Nanobody design against ribonuclease VapC

The target is ribonuclease VapC from Mycobacteriaceae: MRCVDVNVLVYAHRADMPEHQAYRGLLEDLANAEEPLGLPDAVCSGFLRVMTNRRVFSVPSPAGEVWQAIDSLLTAPAVMRLRAGERHWSLFRRLVDEAGVTGNDIADAYLAAYAVENNATWLSADRGFSRFRGLRYRHPLD

The starting nanobody, numbered sequentially rather than by an antibody scheme: QVQLQESGGGLVQPGGSLRLSCAASGTLRTMLLLGWYRQAPGKERELVASISIVENTEYAESVEGRFTISRDNVKNTLYLQMNSLKPEDTAMYYCRDEIKGSWGQGTQVTVSS

Folding the sequences together gives this model.
């Protein structure tokens, strides 16, 4: 299984983002592959938050369009929603403690716990995820 | 751990210029929205300027036309070019990752004759 971070979805869905075409092609390949693509609920929440943010984008995406993008992804045969399972909370706590993350960096451990719980490769443009022991992190374009 | 480090502050005469830098140290990160803030003695911290990863910018009315925010996504460095400095610009200047809420430690800018 592979999981994608918020930034992968944002790059793939905004033409004004750096490397948009590369991320669009990657996401299309992941969604149509034989290997499952996990889409965590918290990643969907973050995707909505960033896409609708007028400080990030001068013409933000309407929330309805972002929901349609999520719904379209979920129709692809490889794509499945991920919810926090029974082990997510204890994995989250372990990742926080072992990496020594604090403040807003705690949110990264919360997302990483989805990938660890599902034995997934975590795809993120944020190389800071390499700090988490037991996380199979890769940069999406490497 | 990414830490924010400001530099380029100092003492300058009215009408002078300074360029502030904010470097992210440690692990490189994608920074979607970055800002410069300032706090003068006895005043609340205020937004001076912000810039997104797609170079969407905002400026405080008091600095528009005099200050320019920019970013180098390769070096992961934020800049504030400050021209036509006034005594009212005297403050501690901070950079911030607006999404993570992380602050730098600040650099002092003093404008006096």
């Amino acid at each position: 299984m592979r999981c994608v971070d918020v930034n992968v979805l944002v790059y793939a869905h905004r033409a004004d983002m750096p490397e948009h075409q590369a991320y669009r092609g990657l996401l299309e390949d992941l969604a149509n592959a034989e290997e499952p693509l996990g889409l965590p609920d918290a990643v969907c929440s973050g995707f909505l938050r960033v896409m609708t943010n007028r400080r990030v984008f001068s013409v933000p995406s309407p929330a309805g369009e972002v929901w349609q993008a999520i719904d379209s992804l979920l129709t692809a045969p490889a794509v499945m929603r991920l919810r926090a399972g029974e082990r997510h909370w204890s994995l989250f706590r372990r990742l926080v403690d072992e990496a020594g993350v604090t403040g807003n960096d705690i949110a990264d451990a919360y997302l990483a716990a989805y990938a660890v719980e599902n034995n997934a490769t975590w795809l993120s443009a944020d190389r800071g995820f390499s700090r988490f022991r037991g996380l199979r992190y890769r940069h999406p374009l490497d | 751990q990414v830490q924010l480090q400001e530099s380029g502050g100092g003492l300058v005469q009215p009408g002078g210029s300074l360029r502030l830098s904010c470097a992210a140290s440690g692990t490189l990160r994608t920074m979607l929205l970055l800002g410069w803030y300032r706090q003068a003695p006895g005043k609340e911290r205020e937004l001076v300027a912000s810039i997104s990863i797609v170079e969407n910018t905002e400026y405080a009315e008091s600095v528009e036309g005099r200050f320019t925010i920019s970013r180098d996504n390769v070096k992961n460095t934020l800049y504030l070019q400050m021209n036509s400095l006034k005594p009212e610009d005297t403050a501690m200047y901070y950079c911030r990752d607006e999404i993570k809420g992380s602050w730098g430690q600040g650099t002092q800018v003093t404008v006096s004759s």

Every structure and outcome here is a computed prediction, and none draws on a binding measurement.

Trial 1. In the binder, Leu33 of CDR1 rests against target Arg55, and Gly101 of CDR3 grazes target Asn104. What do L33W and G101H do together? Result: The design ranks far worse than the start, with no reliable binding arrangement predicted. Both edits add bulk, so crowding is plausible at either site.

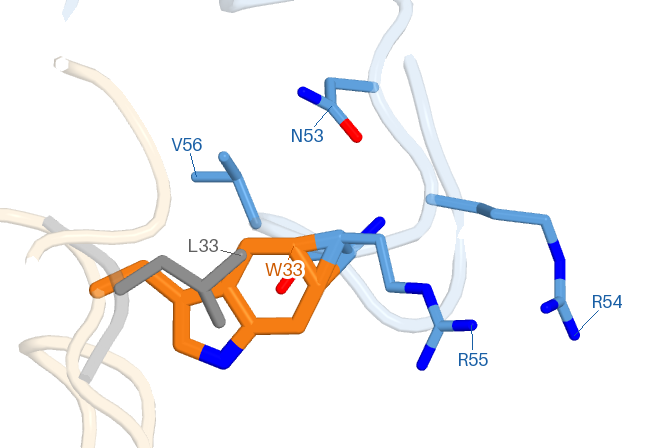
L33W beside target Asn53 to Val56, with the old side chain gray, the new one orange and target residues blue. Only one of the repeated predictions is pictured each time, with dashes for its possible hydrogen bonds; only those that persist from model to model count as bonds in the text.

Trial 2. Binder Ile53, in CDR2, lies against target Tyr11, Met17 and Pro18. How does I53K fare? Result: Predicted binding is weaker. Lysine still meets Tyr11 and Met17 but loses Pro18, and its charged tip probably suits this nonpolar patch poorly.

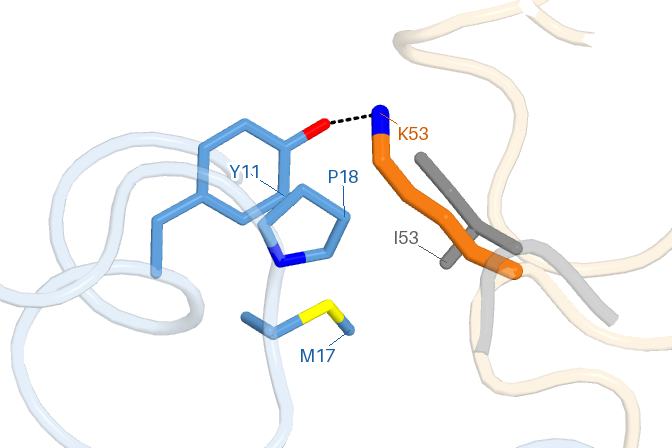
I53K with target Tyr11, Met17 and Pro18.

Trial 3. Binder Lys100 forms salt bridges with target Asp105 and Asp108, and its backbone hydrogen-bonds to target Asn104. What follows from K100H? Result: It ranks better and becomes the best design so far. His100 keeps the backbone bond and gives up the salt bridges. The contacts do not explain the gain, though they suggest that those charge pairs are dispensable.

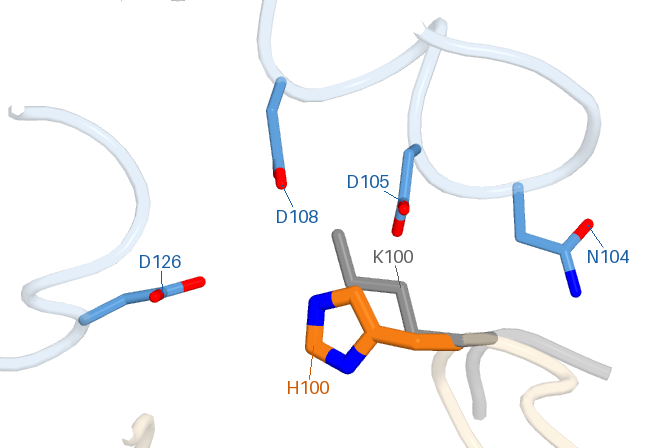
K100H with target Asn104, Asp105, Asp108 and Asp126.

Trial 4. Binder Asn56 hydrogen-bonds to the backbone of target Arg54 and Arg55 and touches Ser58, while binder His100 bonds through its backbone to target Asn104. What happens with N56D and H100T? Result: The pair ranks far worse than the best design so far, leaving the binder's placement uncertain. Aspartate cannot donate hydrogen bonds as asparagine does, which may matter, but the threonine could also be responsible.

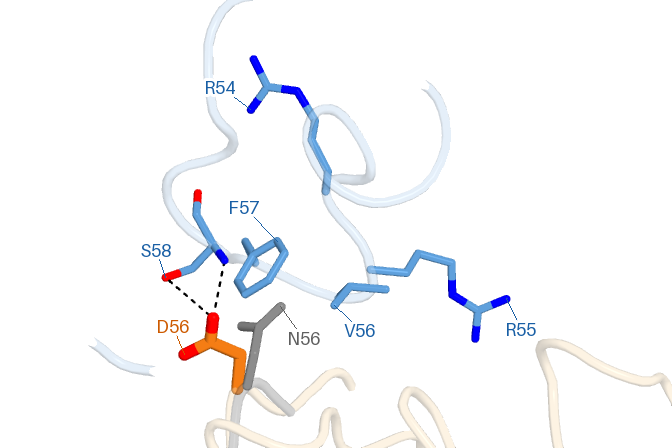
N56D with target Arg54 to Ser58.

Trial 5. Binder Leu33 sits against target Arg55. What is the effect of L33R alone? Result: Binding is predicted to be far weaker, and no dependable complex emerges. The edit probably sets one positive charge against another where a compact nonpolar side chain fits.

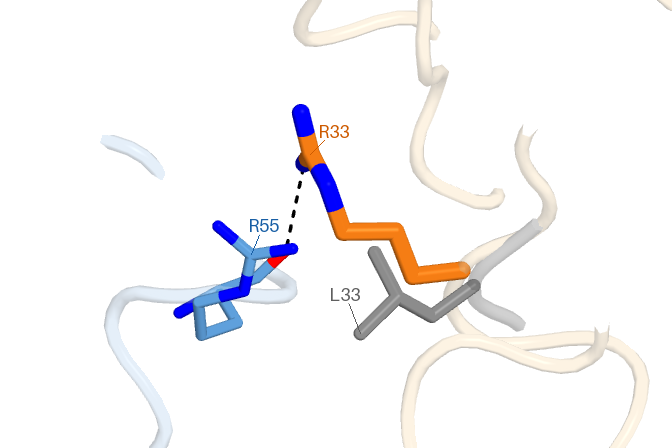
L33R with target Arg55.

Trial 6. Binder Thr30 brushes target Tyr11 and Ala125, binder Leu33 contacts target Arg55, and binder Ile53 now rests on target Met17 and Pro18. How do T30L, L33I and I53S fare? Result: They rank far worse, and the binder cannot be placed reliably. Serine would remove much of the nonpolar surface at position 53, although the edits cannot be judged separately.

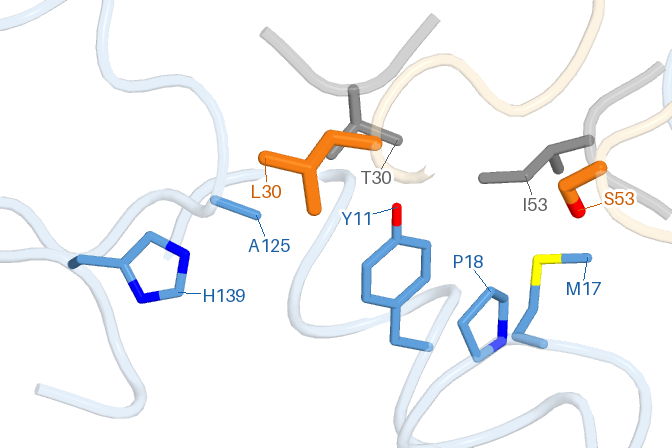
T30L and I53S with target Tyr11, Met17, Pro18, Ala125 and His139.

Trial 7. Binder Leu32 touches target Val50, binder Asn56 bonds to the backbone of target Arg54 and Arg55, and binder Gly101 skims target Asn104. What comes of L32F, N56Q and G101D? Result: The combination ranks worse. Phe32 reaches target Asn7, Val10, Met17, Val50 and Val56, and the Asp101 backbone bonds to Asn104. Gln56 keeps the Arg54 bond but trades Arg55 for Ser58, while binder Ile53 loses Pro18. These shifts in CDR2 may outweigh the added contacts.

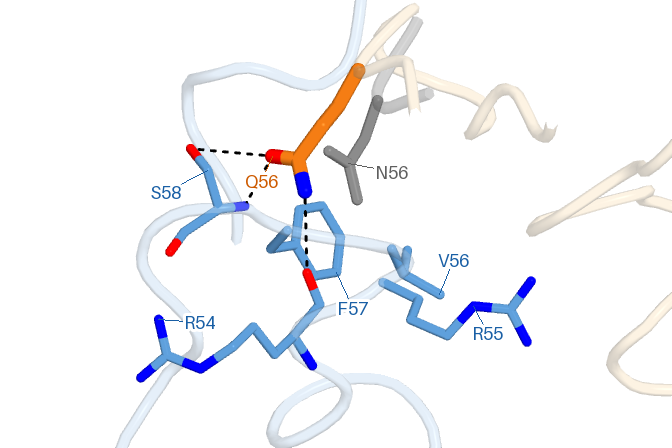
N56Q with target Arg54 to Ser58.

Trial 8. Binder Leu28 shares a backbone-to-backbone hydrogen bond with target Arg127, and binder Ile53 covers target Met17 and Pro18. What do L28F and I53R do? Result: Predicted binding weakens greatly, with no trustworthy docking. Arginine may repeat lysine's mismatch with the nonpolar patch, but Phe28 could contribute.

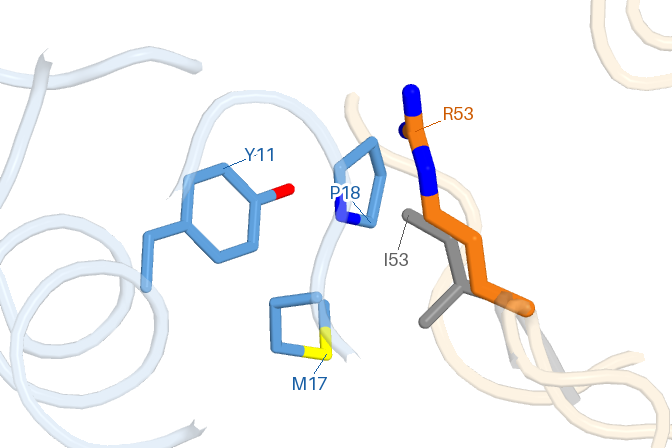
I53R with target Tyr11, Met17 and Pro18.

Trial 9. Binder Leu32 meets target Val50, binder Ser52 touches target Val56 and bonds to its backbone, and binder Val54 nestles against target Asp16, Met17 and Phe57. How do L32W, S52N and V54R fare? Result: The design ranks far worse and has no well-defined position on the target. Every replacement is larger, so any of them might overfill its site.

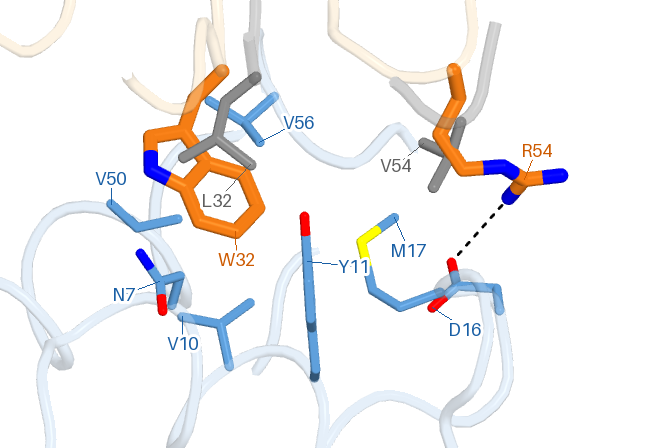
L32W and V54R with target Asn7, Val10, Tyr11, Asp16, Met17, Val50 and Val56.

Trial 10. Binder Ser50 lightly contacts target Arg55, and the backbone of binder His100 bonds to target Asn104. What follows from S50P and H100N? Result: The pair ranks far worse, with the complex left uncertain. Proline may distort the strand leading into CDR2, though the loss of histidine is not tested separately.

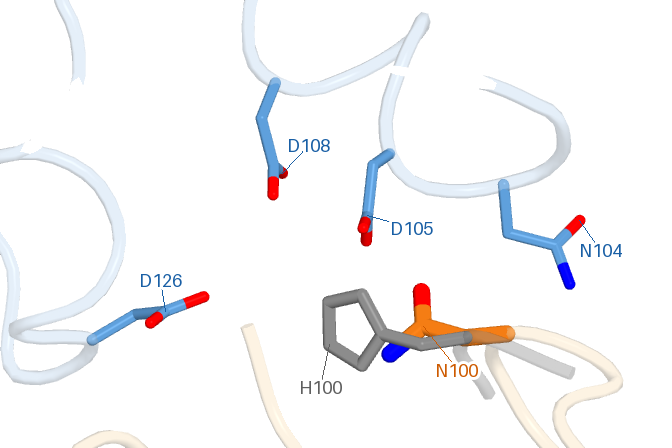
H100N with target Asn104, Asp105, Asp108 and Asp126.

Trial 11. Binder Glu58 forms a salt bridge with target Arg55, and binder Gly101 just reaches target Asn104. What happens with E58K and G101N? Result: The design is predicted to bind far more weakly, and no convincing arrangement appears. Reversing the charge beside Arg55 is a likely cause, although Asn101 may share the blame.

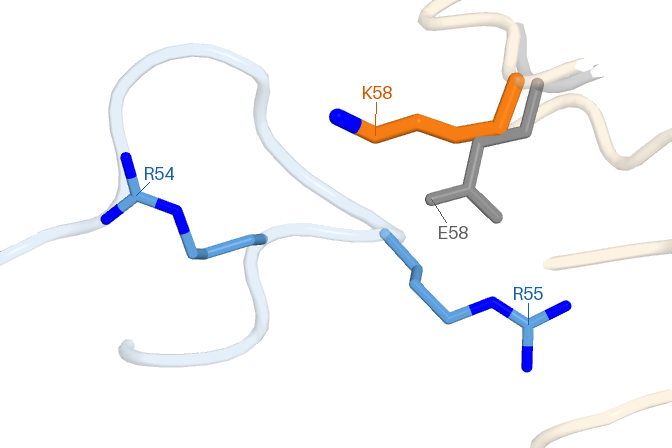
E58K with target Arg54 and Arg55.

Trial 12. Binder Ile53 leans on target Met17 and Pro18. What is the effect of I53V? Result: It ranks worse. Valine touches the same residues but is one carbon smaller, so it probably fills the patch less completely. Together with I53K, this suggests that both size and nonpolar character count.

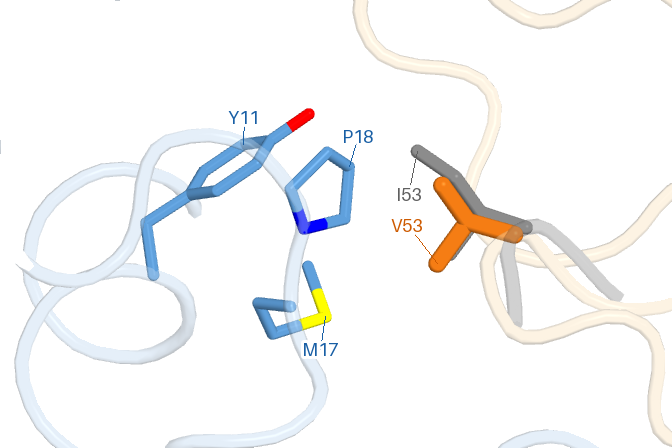
I53V with target Tyr11, Met17 and Pro18.

Trial 13. Binder Leu32 contacts target Val50, and binder Ile99 grazes target Arg49 and Asn104. How do L32F and I99L fare? Result: The design is predicted to bind more tightly, and both edits carry forward. Phe32 spreads across target Asn7, Val10, Met17, Val50 and Val56, while Leu99 only brushes target Arg49, Val50, Asn53 and Val56. Binder Thr30 also gains contact with target Asn7 and hydrogen bonds to Asp126. The ring plausibly fills a mostly nonpolar hollow, but neither edit is isolated, and Phe32 also appears in the weaker combination of trial 7.

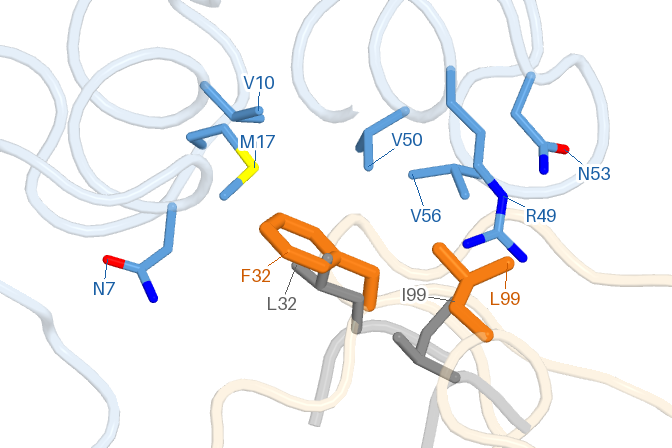
L32F and I99L with target Asn7, Val10, Met17, Arg49, Val50, Asn53 and Val56.

Trial 14. Binder Leu28 now touches target Gly128, binder Asn56 bonds to the backbone of target Arg54 and Arg55, and binder Glu58 pairs with Arg55. What comes of L28K, N56V and E58I? Result: The design ranks worse. Lys28 makes a backbone bond with target Arg127, binder Val56 lies along target Val56 to Ser58, and Ile58 rests on Arg55, which gains a hydrogen bond from binder Ser50. These contacts seem not to make up for the lost Asn56 bonds and salt bridge.

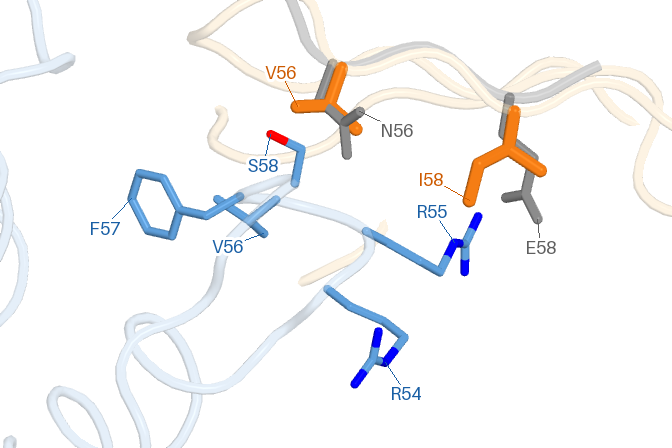
N56V and E58I with target Arg54 to Ser58.

Trial 15. Binder Arg29 lies against target Asp126, binder Thr30 bonds to Asp126 and touches target Asn7, and binder Met31 has no consistent partner. What do R29E, T30S and M31S do? Result: The set ranks better and becomes the best design so far. Glu29 forms a salt bridge with target Arg127 and hydrogen-bonds to His139 and, through its backbone, Tyr11, despite the like charge of target Glu19 nearby. Ser30 touches target Ala125 and Asp126, and Ser31 remains unengaged. Elsewhere in the binder, Gln1 bonds to Asp126, Phe32 exchanges target Val56 for Tyr11, and His100 loses some contact with Asn104 and Asp105. The new polar network may explain the gain, though no single edit can be credited.

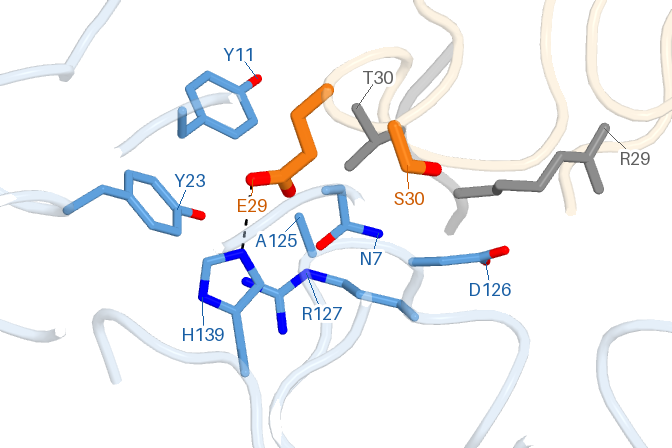
R29E and T30S, with the old binder laid onto the new pose, near target Asn7, Tyr11, Tyr23, Ala125 to Arg127 and His139.

Trial 16. Binder Ser52 sits against target Val56 and hydrogen-bonds to its backbone. How does S52W fare? Result: Predicted binding is far weaker, with no reliable placement. Tryptophan removes the hydroxyl and probably cannot fit so close to the target loop.

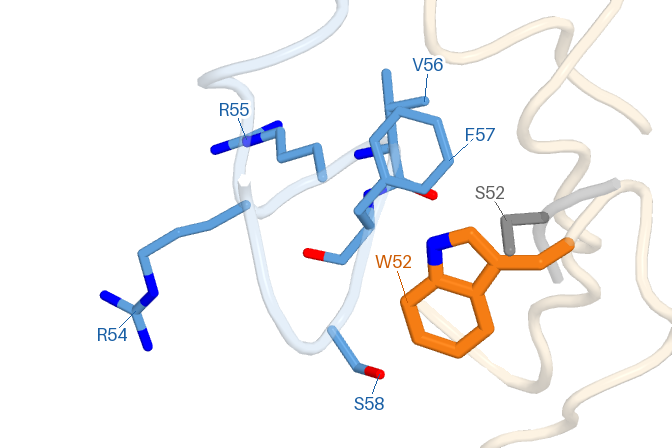
S52W with target Arg54 to Ser58.

Trial 17. Binder Phe32 contacts target Asn7, Val10, Tyr11, Met17 and Val50, and binder Leu33 contacts target Arg55 and Val56. What happens when F32L and L33F swap them? Result: The swap ranks far worse and yields no credible complex. Earlier designs dock with Leu32, whereas every design replacing Leu33 ranks far worse, so Phe33 is the likelier cause.

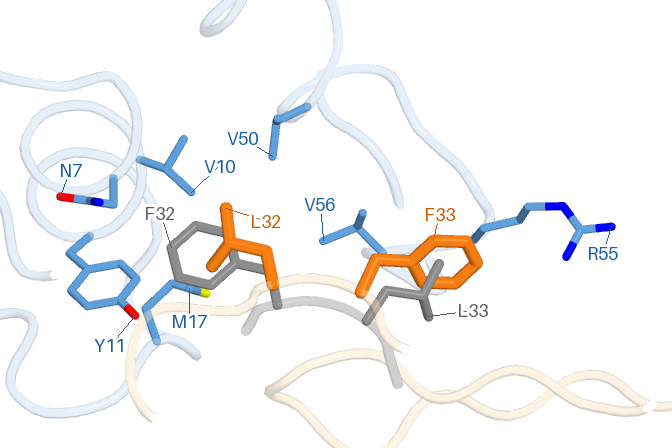
F32L and L33F with target Asn7, Val10, Tyr11, Met17, Val50, Arg55 and Val56.

Trial 18. Binder Asn56 bonds to the backbone of target Arg54 and Arg55 and touches Ser58. What is the effect of N56G? Result: It ranks far worse. Gly56 keeps no lasting contact, and binder Glu29 loses its salt bridge with target Arg127, although binder Thr27 gains a bond to the backbone of target Ala125. The asparagine side chain appears to help hold the whole binder in register.

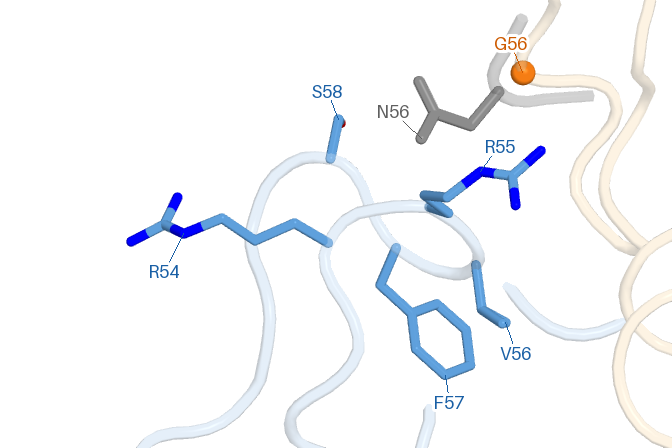
N56G with target Arg54 to Ser58.

The overall best design comes from trial 15 and carries R29E, T30S, M31S, L32F, I99L and K100H. It ranks far better than the start, and its interface is predicted with confidence.

Its sequence is: QVQLQESGGGLVQPGGSLRLSCAASGTLESSFLLGWYRQAPGKERELVASISIVENTEYAESVEGRFTISRDNVKNTLYLQMNSLKPEDTAMYYCRDELHGSWGQGTQVTVSS

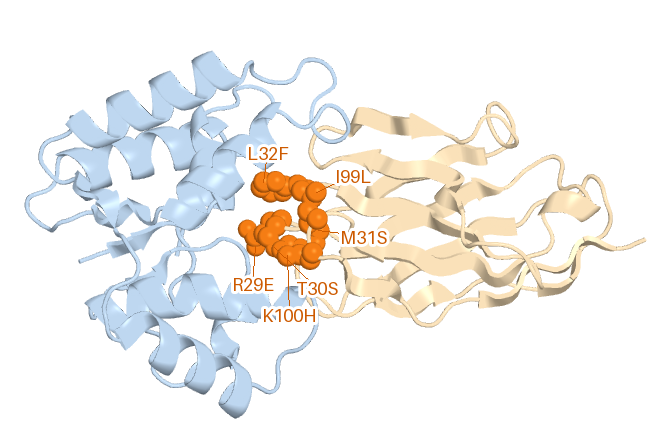
The whole final complex, with the target pale blue, the binder pale orange and side chains that differ from the start as orange spheres.

The predictions favor a binder that closely follows the target loop from Arg54 to Ser58. Small, polar Ser52 and the amide of Asn56 bond to its backbone, Leu33 rests against it, and acidic Glu58 and Glu98 pair with Arg55. On the neighboring, mostly nonpolar surface, they favor binder Ile53 over target Met17 and Pro18, with binder Val54 beside target Met17 and Phe57. They also favor binder Phe32 among target Val10, Tyr11, Met17 and Val50, though it improves the ranking only in company with Leu99.

At the polar edge, the favored binder places Glu29 by target Arg127 and His139, with serines at 30 and 31 that arrive in the same trial. Binder Gln1 bonds to target Asp105 and Asp108, and histidine outranks lysine at position 100 near these acids.

The predictions argue against positive charge facing Arg55, great bulk at binder position 52, a charged or smaller residue at 53, and replacing Leu33 or Asn56.